Scientist: The target is a proteinase inhibitor I42 chagasin domain-containing protein from Methanomicrobiales: MAILLAACILGAGCVTPEQEPGEYQFNETDSGRTVPLVEGSTIVIRLEENPTTGYLWNATVSGGLEIVDDRFEPSDTSGQLVGSGGIREWTLKAVERGDAAFAAVYHRPWEPVTGTEETFTMAFTIE

The starting antibody Fv, numbered sequentially along each chain, is: VH: EVQLVESGGGLVQPGGSLRLSCAASEFTVSDYAMSWVRQAPGKGLEWVSVIWAGDETDYADSVKGRFTISRDSSKNTLYLQMNSLRAEDTAVYYCARADEYYALDYWGQGTLVTVSS VL: DIQMTQPPSPLFASVGDRVTITCRASQSIRNYLAWYQQKPGKAPKLLIYKASSLQSGVPSRFSGSGSETEFTLTISSLQPDDFATYYCQQGYHKRWTFGQGTKVEIK

The two are predicted to dock like this:
């Protein structure tokens, strides 16, 4: 409950307080969304990936986003811990105000993009 | 512990053939990208071939068309069939396992192939 | 193919020295860079993966840094066991190319 909703109560124009930086987590179901952020926010994107096949998410950012880490989390399966794929996880930081984007294509890095590949995109408005 | 043991190296004349084997223990070869890497005497490491999970393969240009990487899941063994051997194929051949970042985390001891008249 | 360039051998050093070995890729490999140590008559041993992550069982005096095209292996205080040849390797492209190696020799 925001304490400063009282700005409307005081007869001044309604003013909402500036939101603090947050932590956000997204997955495949969030592709195509535009999300507002506050500068300094941390974003985690988690996508399914099976690098044992040579396929990787090729990810890029634009605007005030920075990729600060990526890692691969193997899936646990009954009796086997490796070779079954897992989750590629990017940690991003909102470092500058403005429009920003994260885009990824699932392909083998040495093969040309043909337009039929699995993709993931998100847009951000960093304030 | 994960172990990889190569065998099948030896002396062969130019134009000849050899098959190298790499027996794996403590993991299943078909679950990983597996690779052959060679090292000529006194020289650096040279990547030779990879077999991906799902059995797609890739080769260095210097060996394409002459070498074939394969594996037998029932024997948990990786193979390199080397045909039309040349003097420049003389090297120690290592098998290696790739991790999720395509670093080679486990290597065999190597097997020497000498191609000489 | 992506070419990986290292300093020429040998690199002379003394026990206790801070040793750096650079590796340059001819095009971006993101962070798909590994470092290996190899001693005579032995297989290579993985030291660093993902450009900067230390492999299990590797002493903490080894570290890696860099991304895209420029990478560095650092040994913070060289020990007698560290006289060896060091290779970088890219894993971004299917043709996993190695640098030519840099041999660290006693001064």
């Amino acid at each position: 409950m925001a304490i400063l909703l009282a700005a409307c109560i005081l007869g001044a124009g309604c003013v909402t307080p500036e939101q603090e930086p947050g932590e956000y987590q997204f997955n495949e179901t969030d592709s195509g969304r535009t999300v507002p952020l506050v500068e300094g926010s941390t974003i985690v994107i988690r996508l399914e990936e099976n690098p044992t096949t040579g396929y990787l998410w090729n990810a890029t950012v634009s605007g005030g986003l920075e990729i600060v880490d990526d890692r691969f989390e193997p899936s646990d399966t009954s009796g086997q811990l490796v070779g079954s794929g897992g989750i590629r996880e990017w940690t991003l930081k909102a470092v500058e105000r403005g429009d920003a984007a994260f885009a990824a294509v699932y392909h083998r890095p040495w093969e040309p993009v043909t337009g039929t590949e699995e993709t993931f995109t998100m847009a951000f408005t960093i304030e | 512990e994960v172990q990889l043991v190569e065998s099948g190296g030896g002396l062969v004349q130019p134009g000849g053939s050899l098959r190298l084997s790499c027996a794996a223990s403590e993991f299943t070869v078909s679950d990983y990208a597996m690779s052959w890497v060679r090292q000529a005497p006194g020289k650096g490491l040279e990547w030779v071939s990879v077999i991906w999970a799902g059995d797609e393969t890739d080769y260095a240009d210097s060996v394409k068309g002459r070498f074939t990487i394969s594996r037998d899941s029932s024997k948990n063994t990786l193979y390199l069939q080397m045909n039309s051997l040349r003097a420049e194929d003389t090297a120690v051949y290592y098998c290696a396992r790739a991790d999720e970042y395509y670093a080679l985390d486990y290597w065999g001891q190597g097997t020497l192939v000498t191609v000489s008249s | 193919d992506i070419q990986m360039t290292q300093p020429p051998s040998p690199l002379f050093a003394s026990v206790g020295d801070r040793v750096t070995i650079t590796c340059r890729a001819s095009q971006s490999i993101r962070n798909y860079l590994a470092w290996y140590q190899q001693k005579p008559g032995k297989a290579p041993k993985l030291l660093i993966y993902k450009a900067s992550s230390l492999q299990s069982g590797v002493p903490s005096r080894f570290s890696g840094s860099g991304s895209e095209t420029e990478f560095t292996l650092t040994i913070s205080s060289l020990q007698p066991d560290d006289f060896a040849t060091y290779y970088c390797q890219q894993g971004y492209h299917k043709r996993w190319t190695f640098g030519q190696g840099t041999k660290v020799e006693i001064k």

All structures and binding effects here are computed, and would take experiments to confirm.

The first candidate has VH E56→F and VL Y92→F. The glutamate forms a salt bridge with target R108, and the tyrosine rests on target P109. Tell me whether these swaps affect predicted binding.

Colleague: They seem to: predicted binding weakens sharply, and no reliable pose emerges. Losing the charge pair may contribute. The starting design stays our reference.

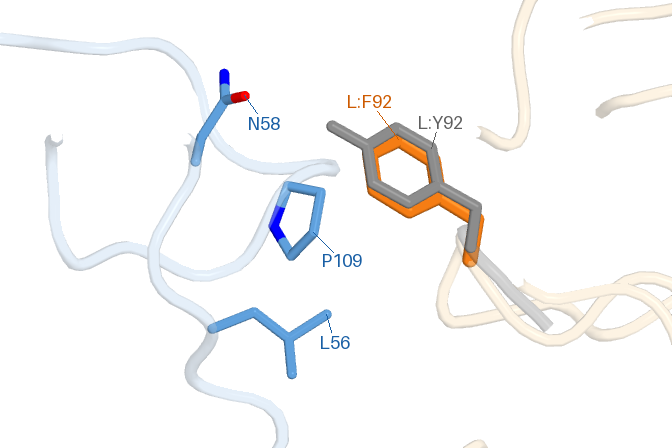
VL Y92→F, with the old side chain gray, the new one orange, and target L56, N58 and P109 blue. These views use one predicted model apiece and draw its polar contacts as dashes; the description keeps to bonds found in a majority of the models.

Scientist: VH Y101 lies against target F72 and hydrogen-bonds to its backbone. Tell me if VH Y101→W, with VL Y92→I at the target P109 contact, compromises modelled binding.

Colleague: It doesn't; modelled binding strengthens, and this becomes the reference. Tryptophan loses the hydrogen bond but covers target D70, R71, F72 and R88, while isoleucine touches target L56 and P109. Broader packing at either site may explain the gain.

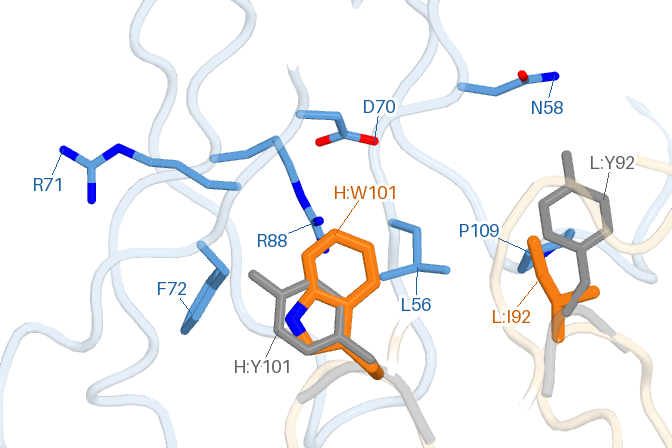
VH Y101→W and VL Y92→I with target L56, D70, R71, F72, R88 and P109.

Scientist: VH Y102 contacts target P51 and L56, hydrogen-bonding to the proline's backbone, while VL H93 grazes target W110. What is the expected affinity change for VH Y102→F with VL H93→F?

Colleague: A predicted decrease. VH F102 meets target P51, G54 and L56, and VL F93 leans on target W110. Removing the hydroxyl costs the hydrogen bond, which may outweigh the added packing.

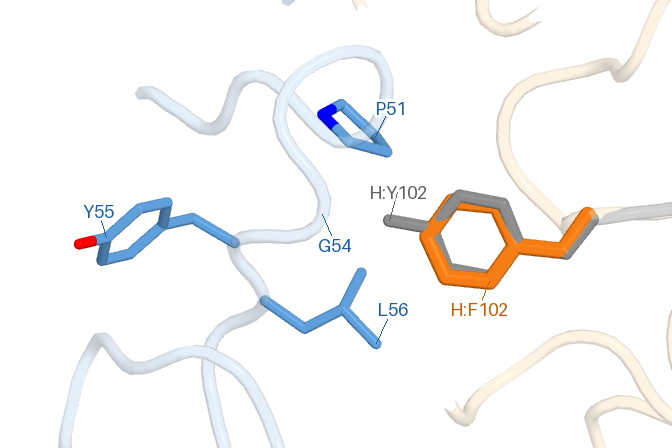
VH Y102→F beside target P51, G54 and L56.

Scientist: VH W101 covers the target's F72 patch, and VL R30 hydrogen-bonds to the backbone of target W57. Do VH W101→D and VL R30→Y affect computed binding?

Colleague: Apparently: computed binding falls steeply, with no dependable pose. Aspartate offers little packing surface and might be repelled by target D70, though the VL swap could also matter.

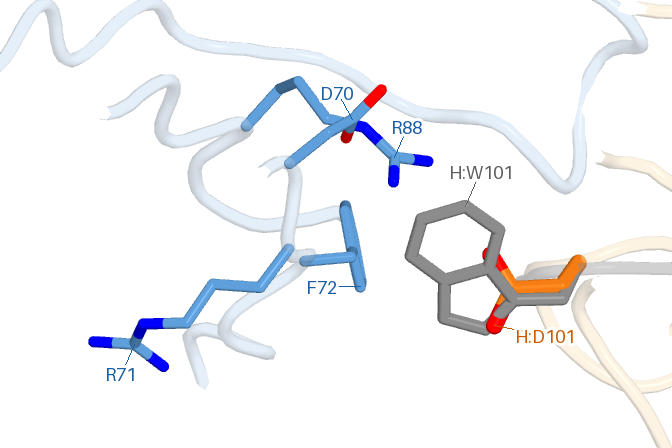
VH W101→D beside target D70, R71, F72 and R88.

Scientist: VH E56 pairs with target R108 but sits near the like-charged target E111, and VL H93 skims target W110. Do VH E56→S and VL H93→V compromise predicted binding?

Colleague: Yes, it is predicted to weaken. Serine hydrogen-bonds to target R108, and valine still only skims the tryptophan. The salt bridge may be worth more than any relief from repulsion.

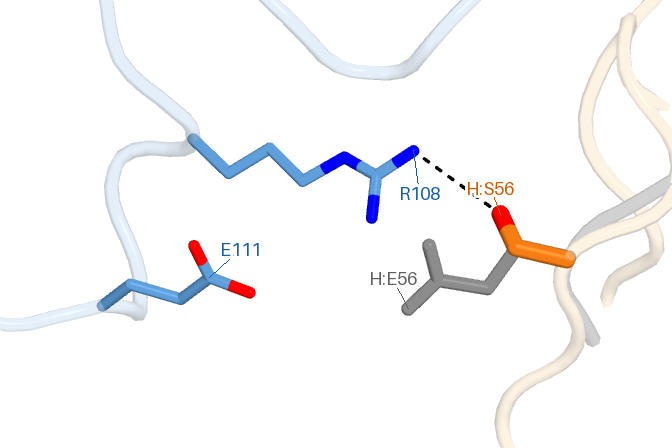
VH E56→S beside target R108 and E111.

Scientist: VH E100 touches target P51 and F72, while VH Y102 bonds to target P51's backbone and meets target L56. How should affinity change with VH E100→Y and VH Y102→H?

Colleague: A large increase is predicted, making this the reference. Tyrosine spans target P51, T52, F72 and P74, and histidine keeps the backbone bond and leucine contact. An aromatic ring plausibly suits this largely nonpolar patch better than a carboxylate, but neither swap is tested alone.

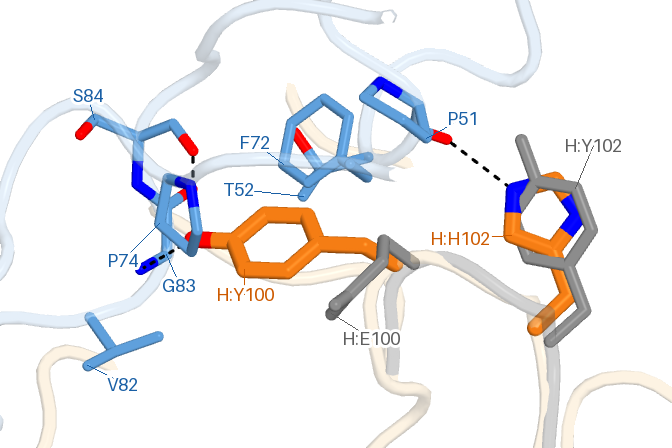
VH E100→Y and VH Y102→H with target P51, T52, F72 and P74.

Scientist: VH Y100 now occupies that patch, and VL I92 touches target P109. Tell me whether VH Y100→K with VL I92→P alters modelled binding.

Colleague: It seems to: modelled binding is far weaker, and the pose is uncertain. Lysine may pack poorly against the target's rings, and proline could distort the VL loop.

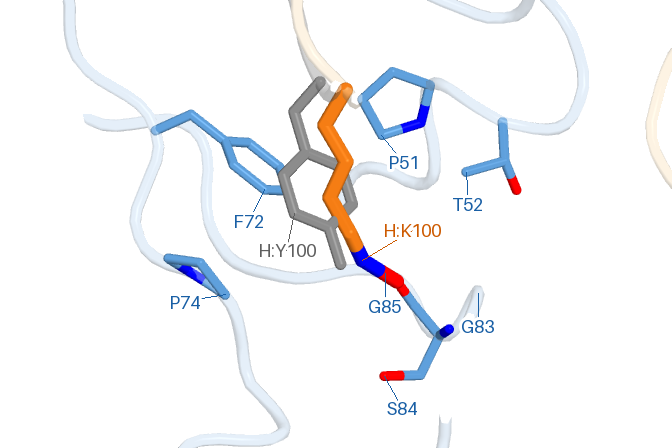
VH Y100→K near target P51, T52, F72 and P74.

Scientist: VH D31 contacts target G83, while VL Y32 rests against target L56 and hydrogen-bonds to target R88. Would VH D31→G with VL Y32→T compromise computed binding?

Colleague: Yes, the predicted loss is large. Glycine only brushes target T52, V82 and G83, and threonine makes no lasting contact. VH T28 gains a backbone bond to target G79, but VL R30 loses its bond to target W57. The smaller residues probably leave gaps.

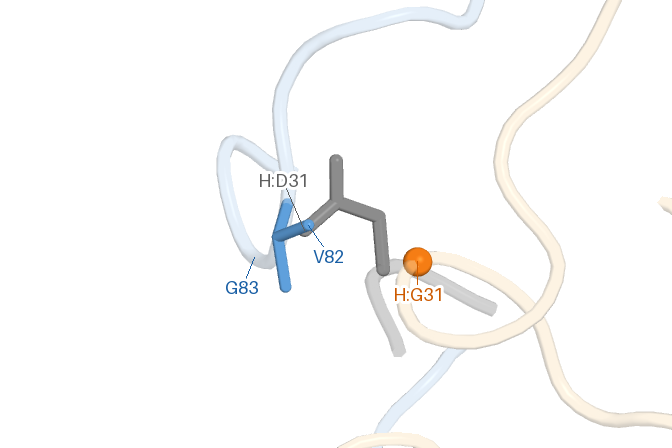
VH D31→G near target V82 and G83.

Scientist: VH Y32 hardly reaches target T52, and VL I92 sits on target P109. What affinity change is expected from VH Y32→F with VL I92→L?

Colleague: None to speak of is predicted, so the reference stands. Phenylalanine grazes target T52 and G83, and leucine keeps the proline contact. These conservative swaps seem to preserve the packing.

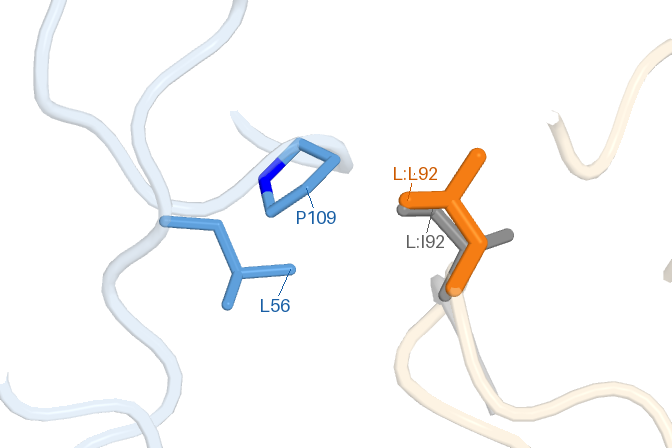
VL I92→L beside target L56 and P109.

Scientist: VH W101 spans target D70 to F72 plus R88, and VL Y32 engages target L56 and R88. Do VH W101→L and VL Y32→W change predicted binding?

Colleague: They appear to: it drops greatly in the prediction, leaving no trustworthy pose. Leucine may cover too little surface, while the new tryptophan lacks tyrosine's hydroxyl and could crowd its site.

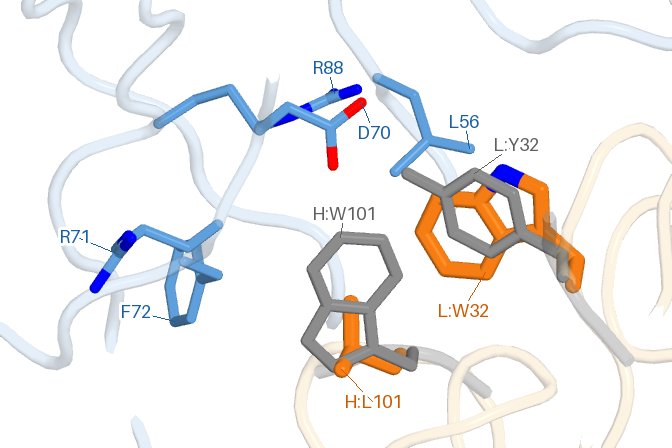
VH W101→L and VL Y32→W with target L56, D70, F72 and R88.

Scientist: VH A53 nestles against target T52, their backbones hydrogen-bonded, and VH E56 pairs with target R108. Tell me if VH A53→L with VH E56→Q compromises modelled binding.

Colleague: Yes, modelled binding suffers badly. Leucine keeps those contacts and adds target T53 and G83, while glutamine reduces the salt bridge to a hydrogen bond. I suspect the lost charge, though leucine's bulk may contribute.

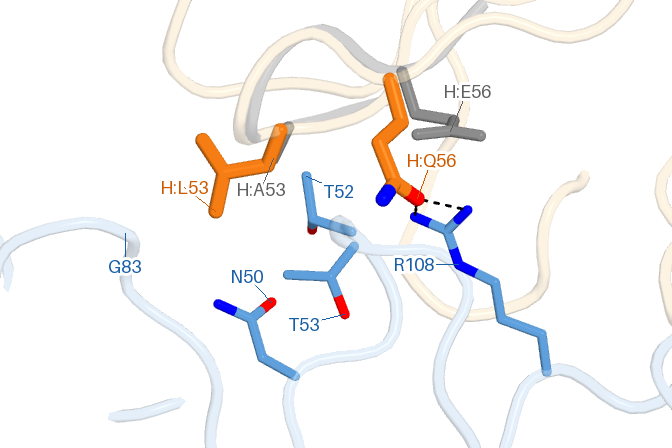
VH A53→L and VH E56→Q with target T52, T53, G83 and R108.

Scientist: VH W52 lies against target T53, G54 and W110, and VH Y100 against target P51, T52, F72 and P74. What is the affinity forecast for VH W52→Q with VH Y100→F?

Colleague: A large predicted decrease, without a credible pose. Phenylalanine retains the ring, so losing tryptophan's broad face seems the likelier cause.

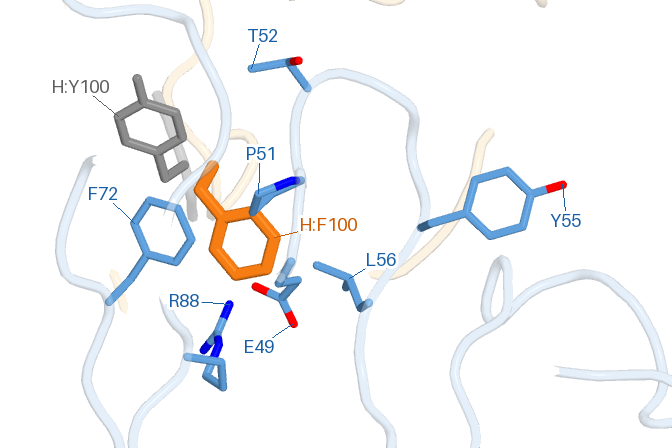
VH Y100→F, laid onto the reference pose, near target P51, T52 and F72.

Scientist: VH H102 bonds to target P51's backbone and touches target L56. Does VH H102→R, with VH E56→Q at the target R108 salt bridge, affect computed binding?

Colleague: It seems so: computed binding is much weaker. Arginine keeps both contacts and adds a backbone bond to target G54, so its contacts don't explain the drop. Glutamine again only hydrogen-bonds to target R108, suggesting that the charge matters.

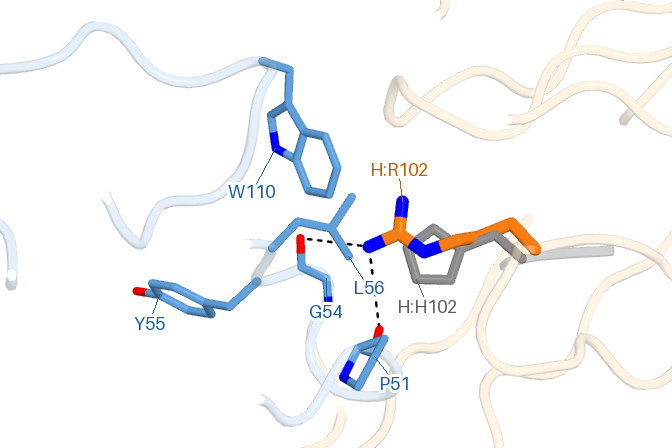
VH H102→R near target P51, G54 and L56.

Scientist: VL I92 contacts target P109, and VL H93 just reaches target W110. Do VL I92→M and VL H93→I compromise predicted binding?

Colleague: Yes, predicted binding declines. Methionine keeps target P109, isoleucine meets target P109 and W110, and VL R30 gains contact with target N58. These contacts offer no clear explanation.

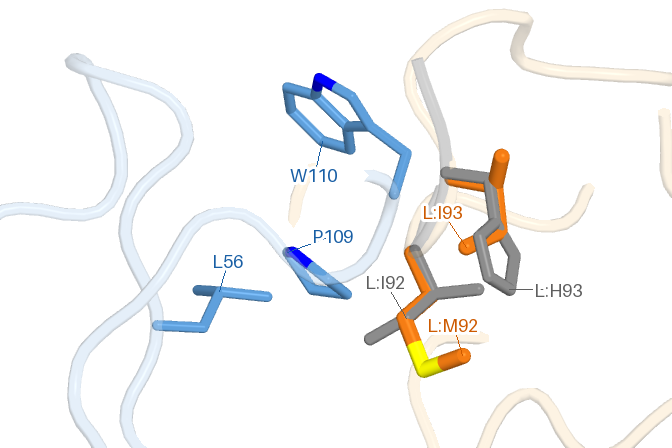
VL I92→M and VL H93→I with target L56, P109 and W110.

Scientist: VH Y100 and VH W101 cover neighbouring patches that share target F72. What is the expected affinity change for VH Y100→E with VH W101→L?

Colleague: A steep decrease is expected, and the pose is unresolved. Removing both rings probably strips away much of the packing. Earlier references hold a pose with VH E100, so glutamate alone is unlikely to explain everything.

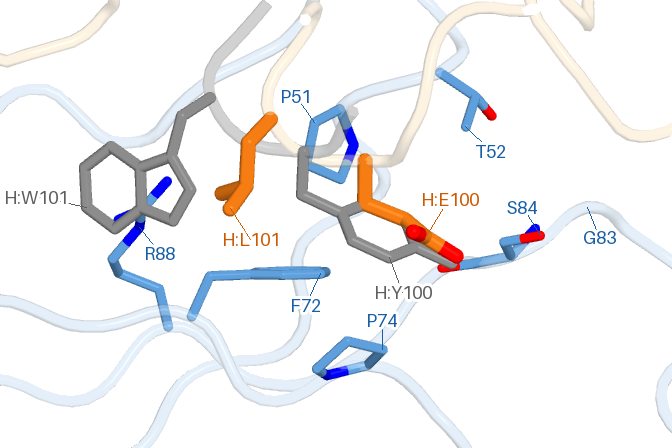
VH Y100→E and VH W101→L with target P51, F72, P74 and R88.

Scientist: Which candidate is best overall?

Colleague: The one carrying VH E100→Y, VH Y101→W, VH Y102→H and VL Y92→I. It is predicted to bind far better than the starting design, with moderate confidence in its interface: VH: EVQLVESGGGLVQPGGSLRLSCAASEFTVSDYAMSWVRQAPGKGLEWVSVIWAGDETDYADSVKGRFTISRDSSKNTLYLQMNSLRAEDTAVYYCARADYWHALDYWGQGTLVTVSS VL: DIQMTQPPSPLFASVGDRVTITCRASQSIRNYLAWYQQKPGKAPKLLIYKASSLQSGVPSRFSGSGSETEFTLTISSLQPDDFATYYCQQGIHKRWTFGQGTKVEIK

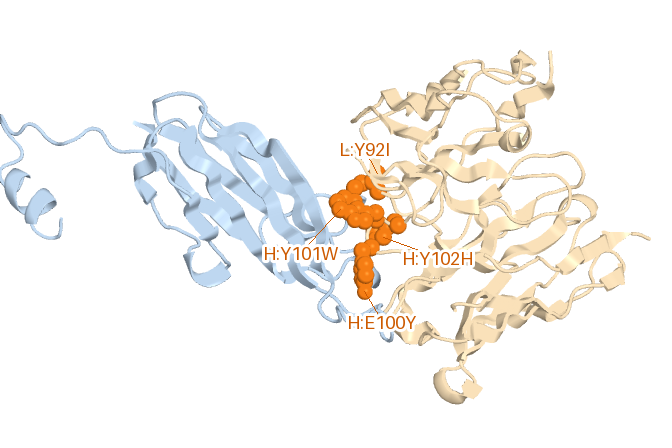
The final complex, with the target pale blue, the binder pale orange and the changed side chains as orange spheres.

Scientist: What does this target want from a binder?

Colleague: Paired swaps make individual credit tentative, but the predictions favor large aromatics at VH 100 and 101 around target F72, and a hydrogen-bond donor such as histidine at VH 102 for target P51's backbone. They favor keeping acidic VH E56 opposite target R108, VH W52 against target W110, VL Y32 by target L56 and R88, and perhaps small VH A53 beside target T52. Isoleucine or leucine at VL 92 suits target P109.

They disfavor neutralizing VH E56 or trading the central aromatics for small or charged residues. Hydrophobic swaps at VL 93 appear only in candidates predicted to be weaker, even when they add contacts.